The target was an HPt domain-containing protein from Betaproteobacteria.

Target sequence: MNLSHLSAEIDLETTLDRLCGDSALLLEILDLFLDEFAKEQANLLSRVHTGDYTGLASKAHYFKGVAQNLGLERFLPKVQHLEQAAKEGDASGCIQALDSLREIARHILALRKSMQAA

Starting minibinder: MSVEEQAEVLERELDRAIEAGDVEGFLDALSQLIAAVGEAGKRNLLRQILRRARQRLFEKFEESRRAQ

This is the structural model for those sequences.
């Protein structure tokens, strides 16, 4: 299985080692992660608008944990920023981080789809 | 609690999450398993846990595809 398409977003060497070389599991977790994040986007933004920063921080912490396991080198610092901004009640920081996460997730999904078409 | 006991608790959570269709619960428990067992250096245990987790995901997705 050729994972090289994902190297733009994933530290493949470290991530595969963390997963005991199980590349199929990596892709399963990645696909679930991308689907989950896409479905959650509106709810995350809604939490900023309603002031539910505790709920937002909790969700950010969850996505951070999965991103760490997947070695998502660009996604991870932005979700860390989202978690911190939420803990501070920084609505503007939350929105900026969410916009960045959306674009990064779209790029990862595009790379993943290009692997499936090949 | 030993790493082995913690892993047992978390694997029961994986089973619950799969049965409930709870993707967040599944990935959260799996992330904790990878961190705890990996940090303990228990590579053989981790490999078995990951193999079981992948099998659970495959069975769940196979059922979903056939329902469509």
């Amino acid at each position: 299985m050729n994972l090289s398409h994902l190297s733009a977003e994933i530290d493949l060497e470290t991530t595969l080692d963390r997963l005991c070389g199980d590349s199929a599991l990596l892709l399963e977790i990645l696909d679930l992660f991308l689907d989950e994040f896409a479905k959650e986007q509106a709810n995350l933004l809604s939490r900023v608008h309603t002031g539910d920063y505790t709920g937002l921080a909790s969700k950010a912490h969850y996505f951070k944990g999965v991103a760490q396991n997947l070695g998502l080198e660009r996604f991870l610092p932005k979700v860390q920023h989202l978690e911190q901004a939420a803990k501070e009640g920084d609505a503007s920081g939350c929105i900026q981080a969410l916009d960045s996460l959306r674009e990064i997730a779209r790029h990862i999904l595009a790379l993943r789809k290009s692997m499936q078409a090949a | 609690m030993s790493v082995e006991e913690q892993a047992e608790v978390l694997e029961r959570e994986l089973d619950r999450a799969i049965e409930a269709g709870d993707v967040e619960g599944f990935l959260d428990a799996l992330s904790q398993l990878i961190a705890a067992v990996g940090e303990a250096g228990k590579r053989n245990l981790l490999r078995q846990i990951l193999r079981r987790a992948r099998q659970r995901l495959f069975e769940k997705f196979e059922e979903s595809r056939r329902a469509q």

All structures and effects on binding described here came from computation, not experiment.

The first mutant carried the binder edits p.Asp28Phe and p.Phe61Asn. Asp28 had rested against target Tyr62, and Phe61 against target Glu28. The modelled interaction got weaker, so the starting design remained the reference, the best design so far and the base for further edits. Phe28 still met target Tyr62, but Asn61 found no lasting partner, and binder Leu57 left target Leu32. Reduced packing along the binder's third helix may have been the cost.

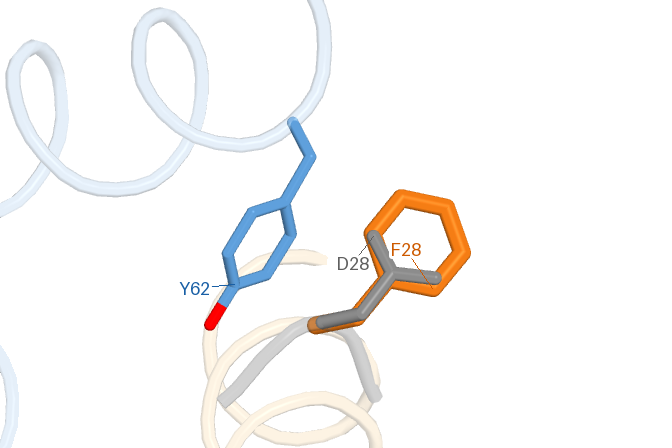
The p.Asp28Phe edit beside target Tyr62, with the old side chain gray, the new one orange and the target blue. The close-ups each come from a single predicted structure, whose polar contacts are dashed; the description keeps to bonds found in a majority of the models.

Next came p.Glu24Asn and p.Arg54His. Glu24 had formed a salt bridge with target Lys59 and touched Tyr62, while Arg54 had bridged to target Asp22 and lain against Ala24 and Leu25. The pair was predicted to destabilize the complex greatly. Asn24 hydrogen-bonded to target Tyr62 and His54 to target Asp22, probably poor substitutes for the lost charge pairs.

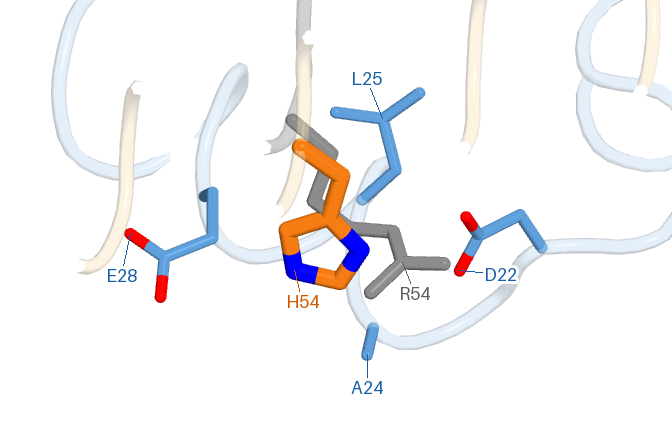
The p.Arg54His edit with target Asp22, Ala24, Leu25 and Glu28.

The edits p.Asp15Glu and p.Val23Thr changed an aspartate with no steady target contact and a valine lying against target Leu32 and Glu36. The modelled interaction became much weaker. Thr23 kept the valine's neighbours, while packing was lost between binder Glu24 and target Lys59, and between binder Ile34 and target Asn69. A hydroxyl beside a leucine may be unfavorable, but the contacts did not explain so large a change.

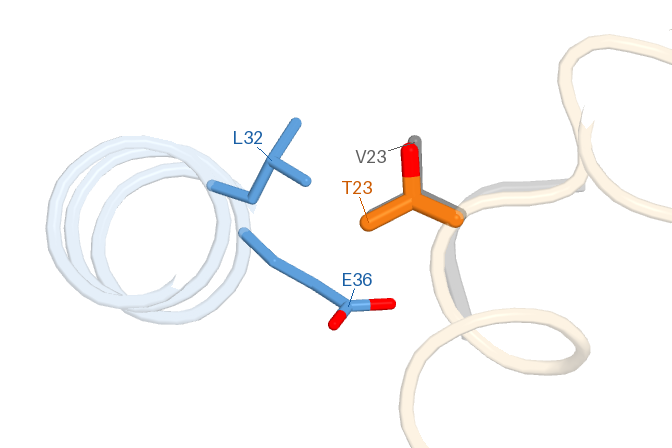
The p.Val23Thr edit with target Leu32 and Glu36.

Another mutant combined p.Leu27Phe, p.Phe58Arg and p.Ser64Ile. Leu27 had touched target Leu32 and Tyr62; the other old residues had no consistent partners. These edits were predicted to stabilize the complex, and the mutant became the reference. Phe27 reached target Ile29, Phe33 and Val66 as well as the leucine's partners, Arg58 formed a salt bridge with target Glu28, and Ile64 stayed off the interface. Binder Phe26 also settled against target Ile29 and Leu32. Fuller coverage of the hydrophobic patch and the new charge pair could both have helped.

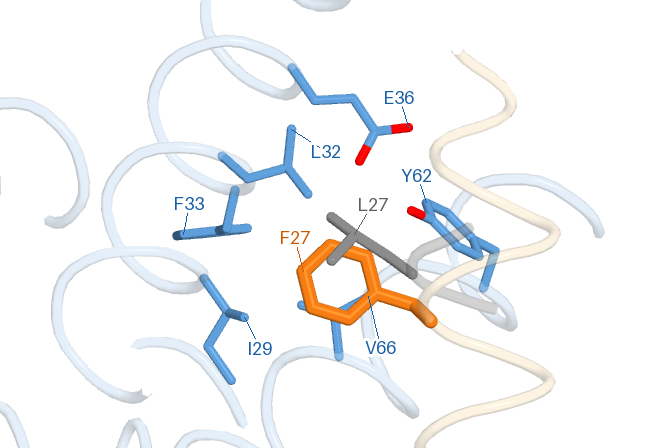
The p.Leu27Phe edit with target Ile29, Leu32, Phe33, Glu36, Tyr62 and Val66.

On that background came p.Val23Asp, p.Phe27Leu and p.Arg54Met. Val23 had adjoined target Leu32 and Glu36, Phe27 had covered the hydrophobic patch, and Arg54 had paired with target Asp22. The modelled interaction weakened sharply. The binder adopted a different pose, with Asp23 and Leu27 near target His61, and Met54 on target Leu32, Phe33 and Val66. Removing an aromatic anchor and a salt bridge while adding a negative charge may have undermined the original arrangement.

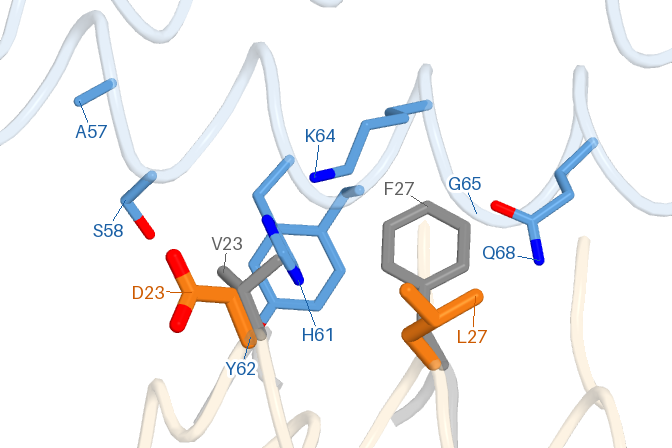
The p.Phe27Leu and p.Val23Asp edits near target His61, Tyr62 and Gly65, with the reference overlaid on the mutant's pose.

The following mutant introduced p.Glu24Trp, p.Phe26Asn and p.Arg54Thr. Glu24 and Arg54 had bridged to target Lys59 and Asp22, respectively, and Phe26 had leaned on target Ile29 and Leu32. A large destabilization was predicted. The binder shifted, Trp24 and Asn26 held no steady contacts, and Thr54 touched only target Leu25. Binder Arg51 picked up salt bridges to target Asp22 and Glu28, apparently too little to offset the losses.

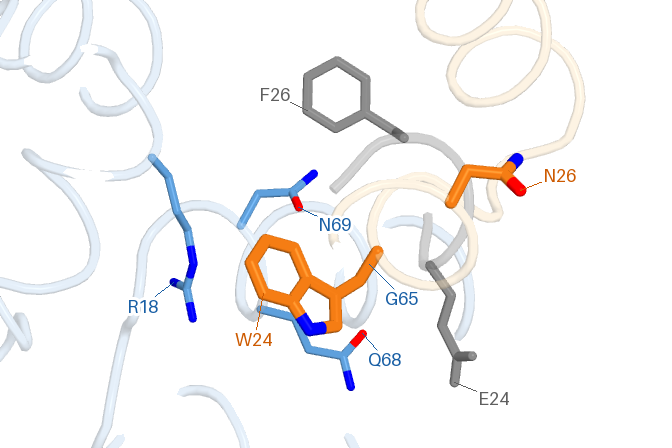
The p.Glu24Trp and p.Phe26Asn edits with target Arg18, Gly65, Gln68 and Asn69, the reference overlaid on the mutant's pose.

Then p.Asp28Leu was paired with p.Phe61Lys. In the reference, Asp28 only grazed target Tyr62, and Phe61 lay against target Leu32. The modelled interaction got stronger, and both edits were carried into the new reference. Leu28 packed against target Tyr62, while Lys61 formed a salt bridge with target Glu28. Leucine suits an aromatic neighbour and lysine an acidic one, so either or both may have contributed.

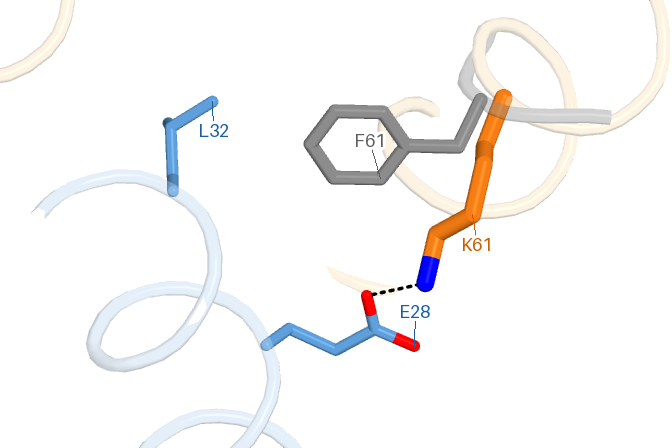
The p.Phe61Lys edit with target Glu28 and Leu32.

Of the residues replaced by p.Asp15Ser, p.Gly38Leu and p.Arg47Lys, only Arg47 had a steady partner, target Cys20. Predicted stability was essentially unchanged, and the edits were not kept. Lys47 preserved that contact, and Leu38 reached target Arg18. An added contact therefore did not guarantee a better prediction.

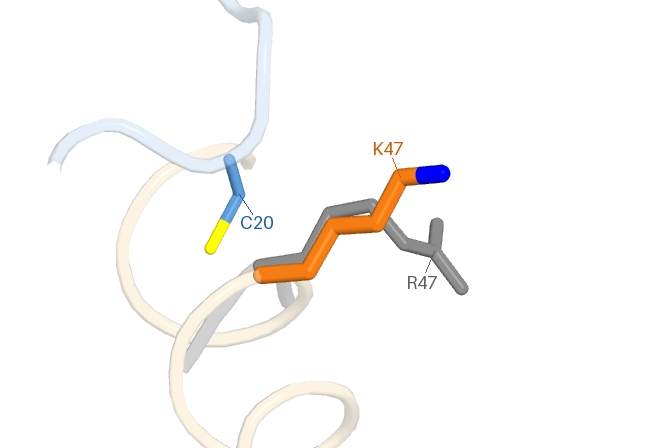
The p.Arg47Lys edit with target Cys20.

The edits p.Leu50Ile and p.Arg54Met both fell in the third helix, where Leu50 had touched target Leu19 and Leu25, and Arg54 had paired with target Asp22. The modelled interaction was far weaker. Both new side chains met target Leu25 and Ile29, but the Asp22 salt bridge disappeared, as did that between binder Lys61 and target Glu28. Hydrophobic packing seemingly could not replace charge pairing on this acidic stretch.

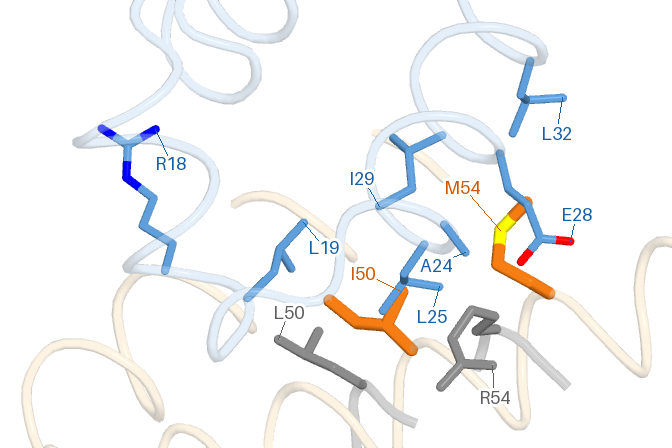
The p.Arg54Met and p.Leu50Ile edits with target Leu19, Leu25, Glu28 and Ile29.

With p.Leu30Ala and p.Arg54Tyr, the changes fell on a leucine that brushed target Ile29 and the arginine bridging to target Asp22. They were predicted to destabilize the complex severely. The binder could not be placed reliably, so no new contacts could be read. Lost charge and reduced hydrophobic bulk at the leucine's position were possible causes.

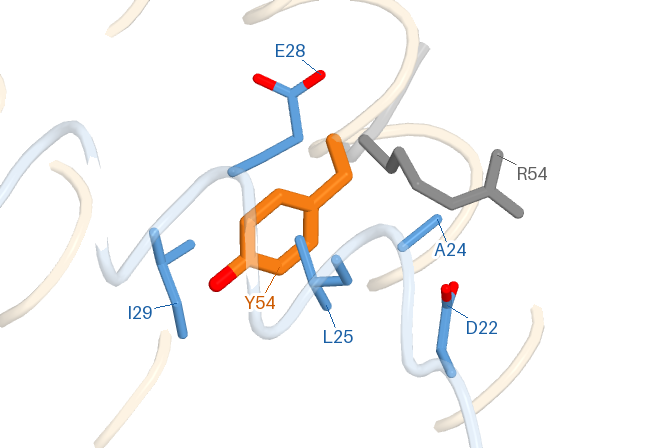
The p.Arg54Tyr edit, laid onto the reference pose, with target Asp22, Ala24, Leu25, Glu28 and Ile29.

Tyrosines entered through p.Val23Tyr and p.Leu50Tyr. Val23 had contacted target Leu32 and Glu36, and Leu50 target Leu19 and Leu25. The modelled interaction stayed about as strong, and the reference stood. Both tyrosines kept those partners. Tyr23 added hydrogen bonds to target Asp35 and Lys39, and Tyr50 to the backbone of target Arg18. Such bonds may only have repaid the cost of taking polar groups out of water.

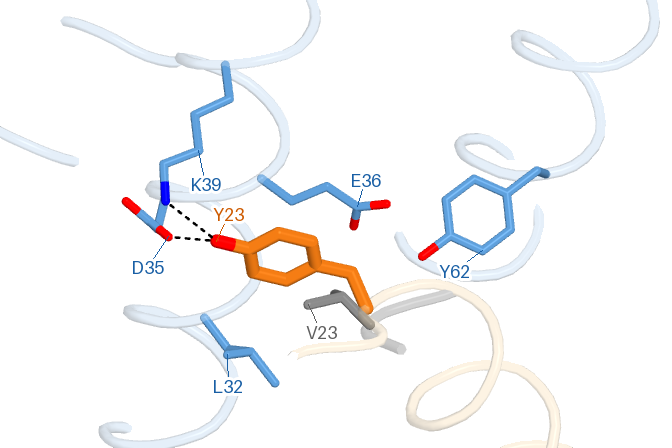
The p.Val23Tyr edit with target Leu32, Asp35, Glu36, Lys39 and Tyr62.

The next mutant bore p.Phe27Trp, p.Ser31Pro and p.Arg47Tyr. Phe27 had occupied the hydrophobic patch, Ser31 had hydrogen-bonded to target Asn69, and Arg47 had touched target Cys20. Little change in stability was predicted, and the reference was retained. Trp27 gained target Leu70 but gave up Leu32 and Phe33; Pro31 touched target Asn69 without the hydrogen bond, and Tyr47 stayed on target Cys20. Gains and losses may have cancelled.

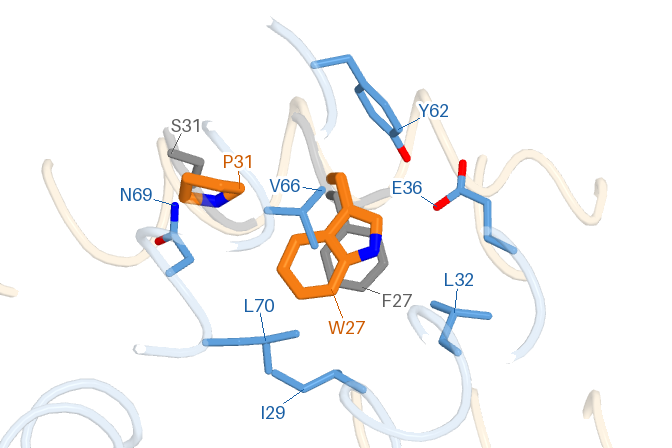
The p.Phe27Trp and p.Ser31Pro edits with target Ile29, Leu32, Tyr62, Val66, Asn69 and Leu70.

In the mutant with p.Ser31Phe and p.Arg54Leu, the replaced serine had bonded to target Asn69 and the arginine to target Asp22. The modelled interaction weakened. Phe31 lay against target Val66 and Asn69, and Leu54 against target Leu25 and Glu28. Binder Arg47 took over the Asp22 salt bridge, but binder Lys61 lost its bridge to Glu28, again suggesting poorer charge matching.

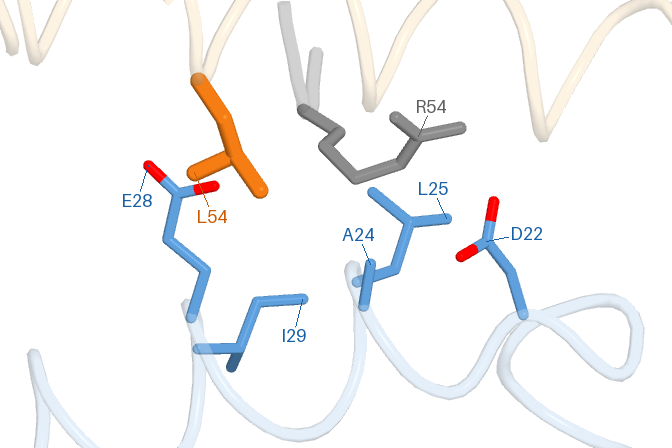
The p.Arg54Leu edit with target Asp22, Ala24, Leu25, Glu28 and Ile29.

The edit p.Ser31Phe then appeared with p.Arg47Lys, at positions that had contacted target Asn69 and Cys20, respectively. Predicted stability was about level with the reference, which stayed in place. Phe31 again met target Val66 and Asn69, perhaps making up for the serine's hydrogen bond, and Lys47 held target Cys20. The comparison pointed to p.Arg54Leu as the likelier liability in the preceding mutant.

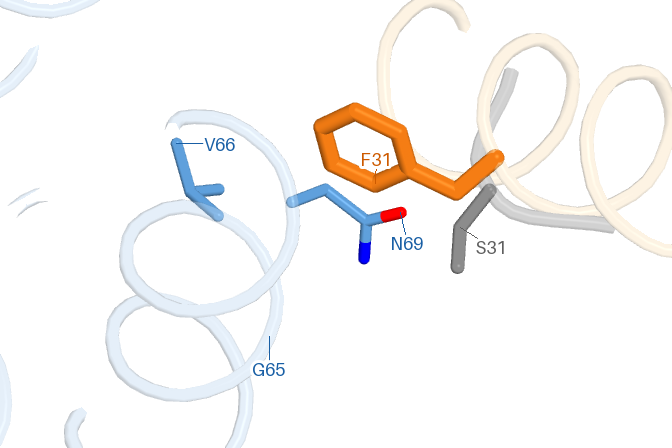
The p.Ser31Phe edit with target Gly65, Val66 and Asn69.

Another combination was p.Val23His, p.Phe27Met and p.Arg54Asp. The old residues had engaged target Leu32 and Glu36, the hydrophobic patch, and target Asp22, in that order. The modelled interaction got much weaker. His23 and Met27 kept their predecessors' partners, but Asp54 sat close to target Asp22 and Glu28, and binder Arg58 lost its salt bridge. Repulsion between like charges was a plausible contributor.

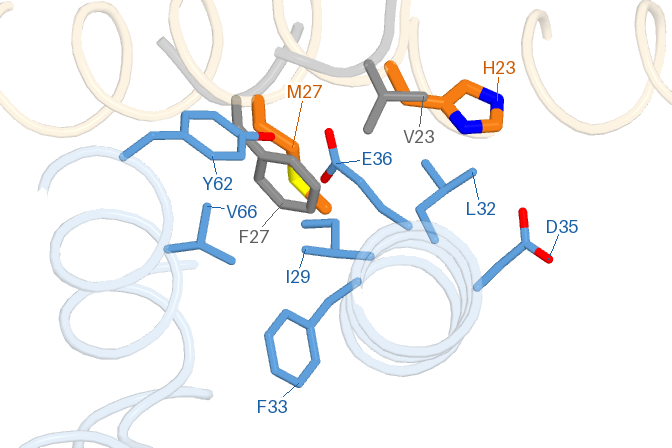
The p.Phe27Met and p.Val23His edits with target Ile29, Leu32, Phe33, Glu36, Tyr62 and Val66.

The edits p.Val23Asp, p.Asn44Pro and p.Arg54Met followed. Val23 had touched target Leu32 and Glu36, Asn44 had no regular partner, and Arg54 had paired with target Asp22. Together they were predicted to destabilize the complex strongly. Asp23 lay near the like charge of target Asp35, Pro44 touched target Cys20, and Met54 packed without a salt bridge, although binder Arg47 paired with target Asp22. Mismatched charge and proline's tendency to disrupt helices could both have mattered.

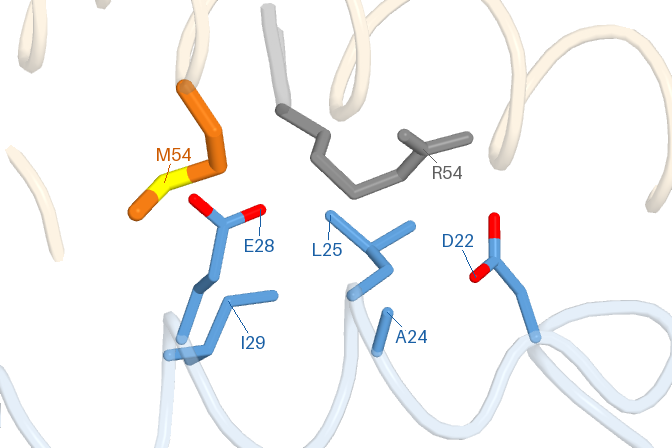
The p.Arg54Met edit with target Asp22, Ala24, Leu25, Glu28 and Ile29.

A further mutant joined p.Phe26Asp, p.Leu28Gly and p.Arg51Leu. Phe26 had rested on target Ile29 and Leu32, Leu28 on target Tyr62, and Arg51 had skimmed target Asp22. The modelled interaction became far weaker, and no dependable binding arrangement emerged. A charge facing hydrophobic residues and a flexible glycine within the second helix may have been responsible, but there were no contacts to confirm this.

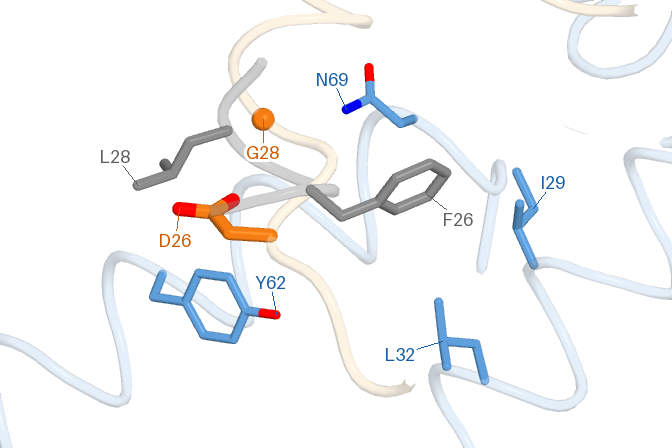
The p.Phe26Asp and p.Leu28Gly edits, laid onto the reference pose, with target Ile29, Leu32, Tyr62 and Asn69.

The best design overall carried p.Leu27Phe, p.Asp28Leu, p.Phe58Arg, p.Phe61Lys and p.Ser64Ile. Its modelled interaction was much stronger than the starting design's, and its interface was predicted with confidence.

Final sequence: MSVEEQAEVLERELDRAIEAGDVEGFFLALSQLIAAVGEAGKRNLLRQILRRARQRLREKKEEIRRAQ

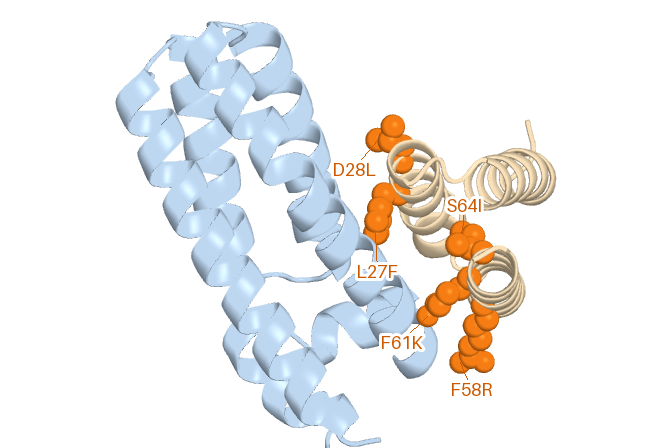
The whole final complex, with the target pale blue, the binder pale orange and side chains that differ from the start as orange spheres.

For this target, the predictions favored a hydrophobic face on the binder's second helix. It centred on an aromatic residue at position 27, with phenylalanine covering target Ile29, Leu32, Phe33, Tyr62 and Val66, flanked by binder Val23, Phe26 and Leu28. At its edge, binder Glu24 paired with target Lys59.

Along the third helix they favored positive charges facing target acids: binder Arg43 opposite Asp17, Arg54 opposite Asp22, and Arg58 and Lys61 opposite Glu28. Between these, binder Leu46 and Leu50 covered target Cys20, Leu19 and Leu25. Every mutant lacking Arg54 had a weaker modelled interaction, although none changed it alone.

Binder positions 31 and 47 tolerated varied side chains, and 23 and 50 accepted tyrosines together, without predicted gain. The predictions disfavored combinations that removed Arg54, put threonine or aspartate at 23, made 26 polar, or placed an acid beside the target's own acids.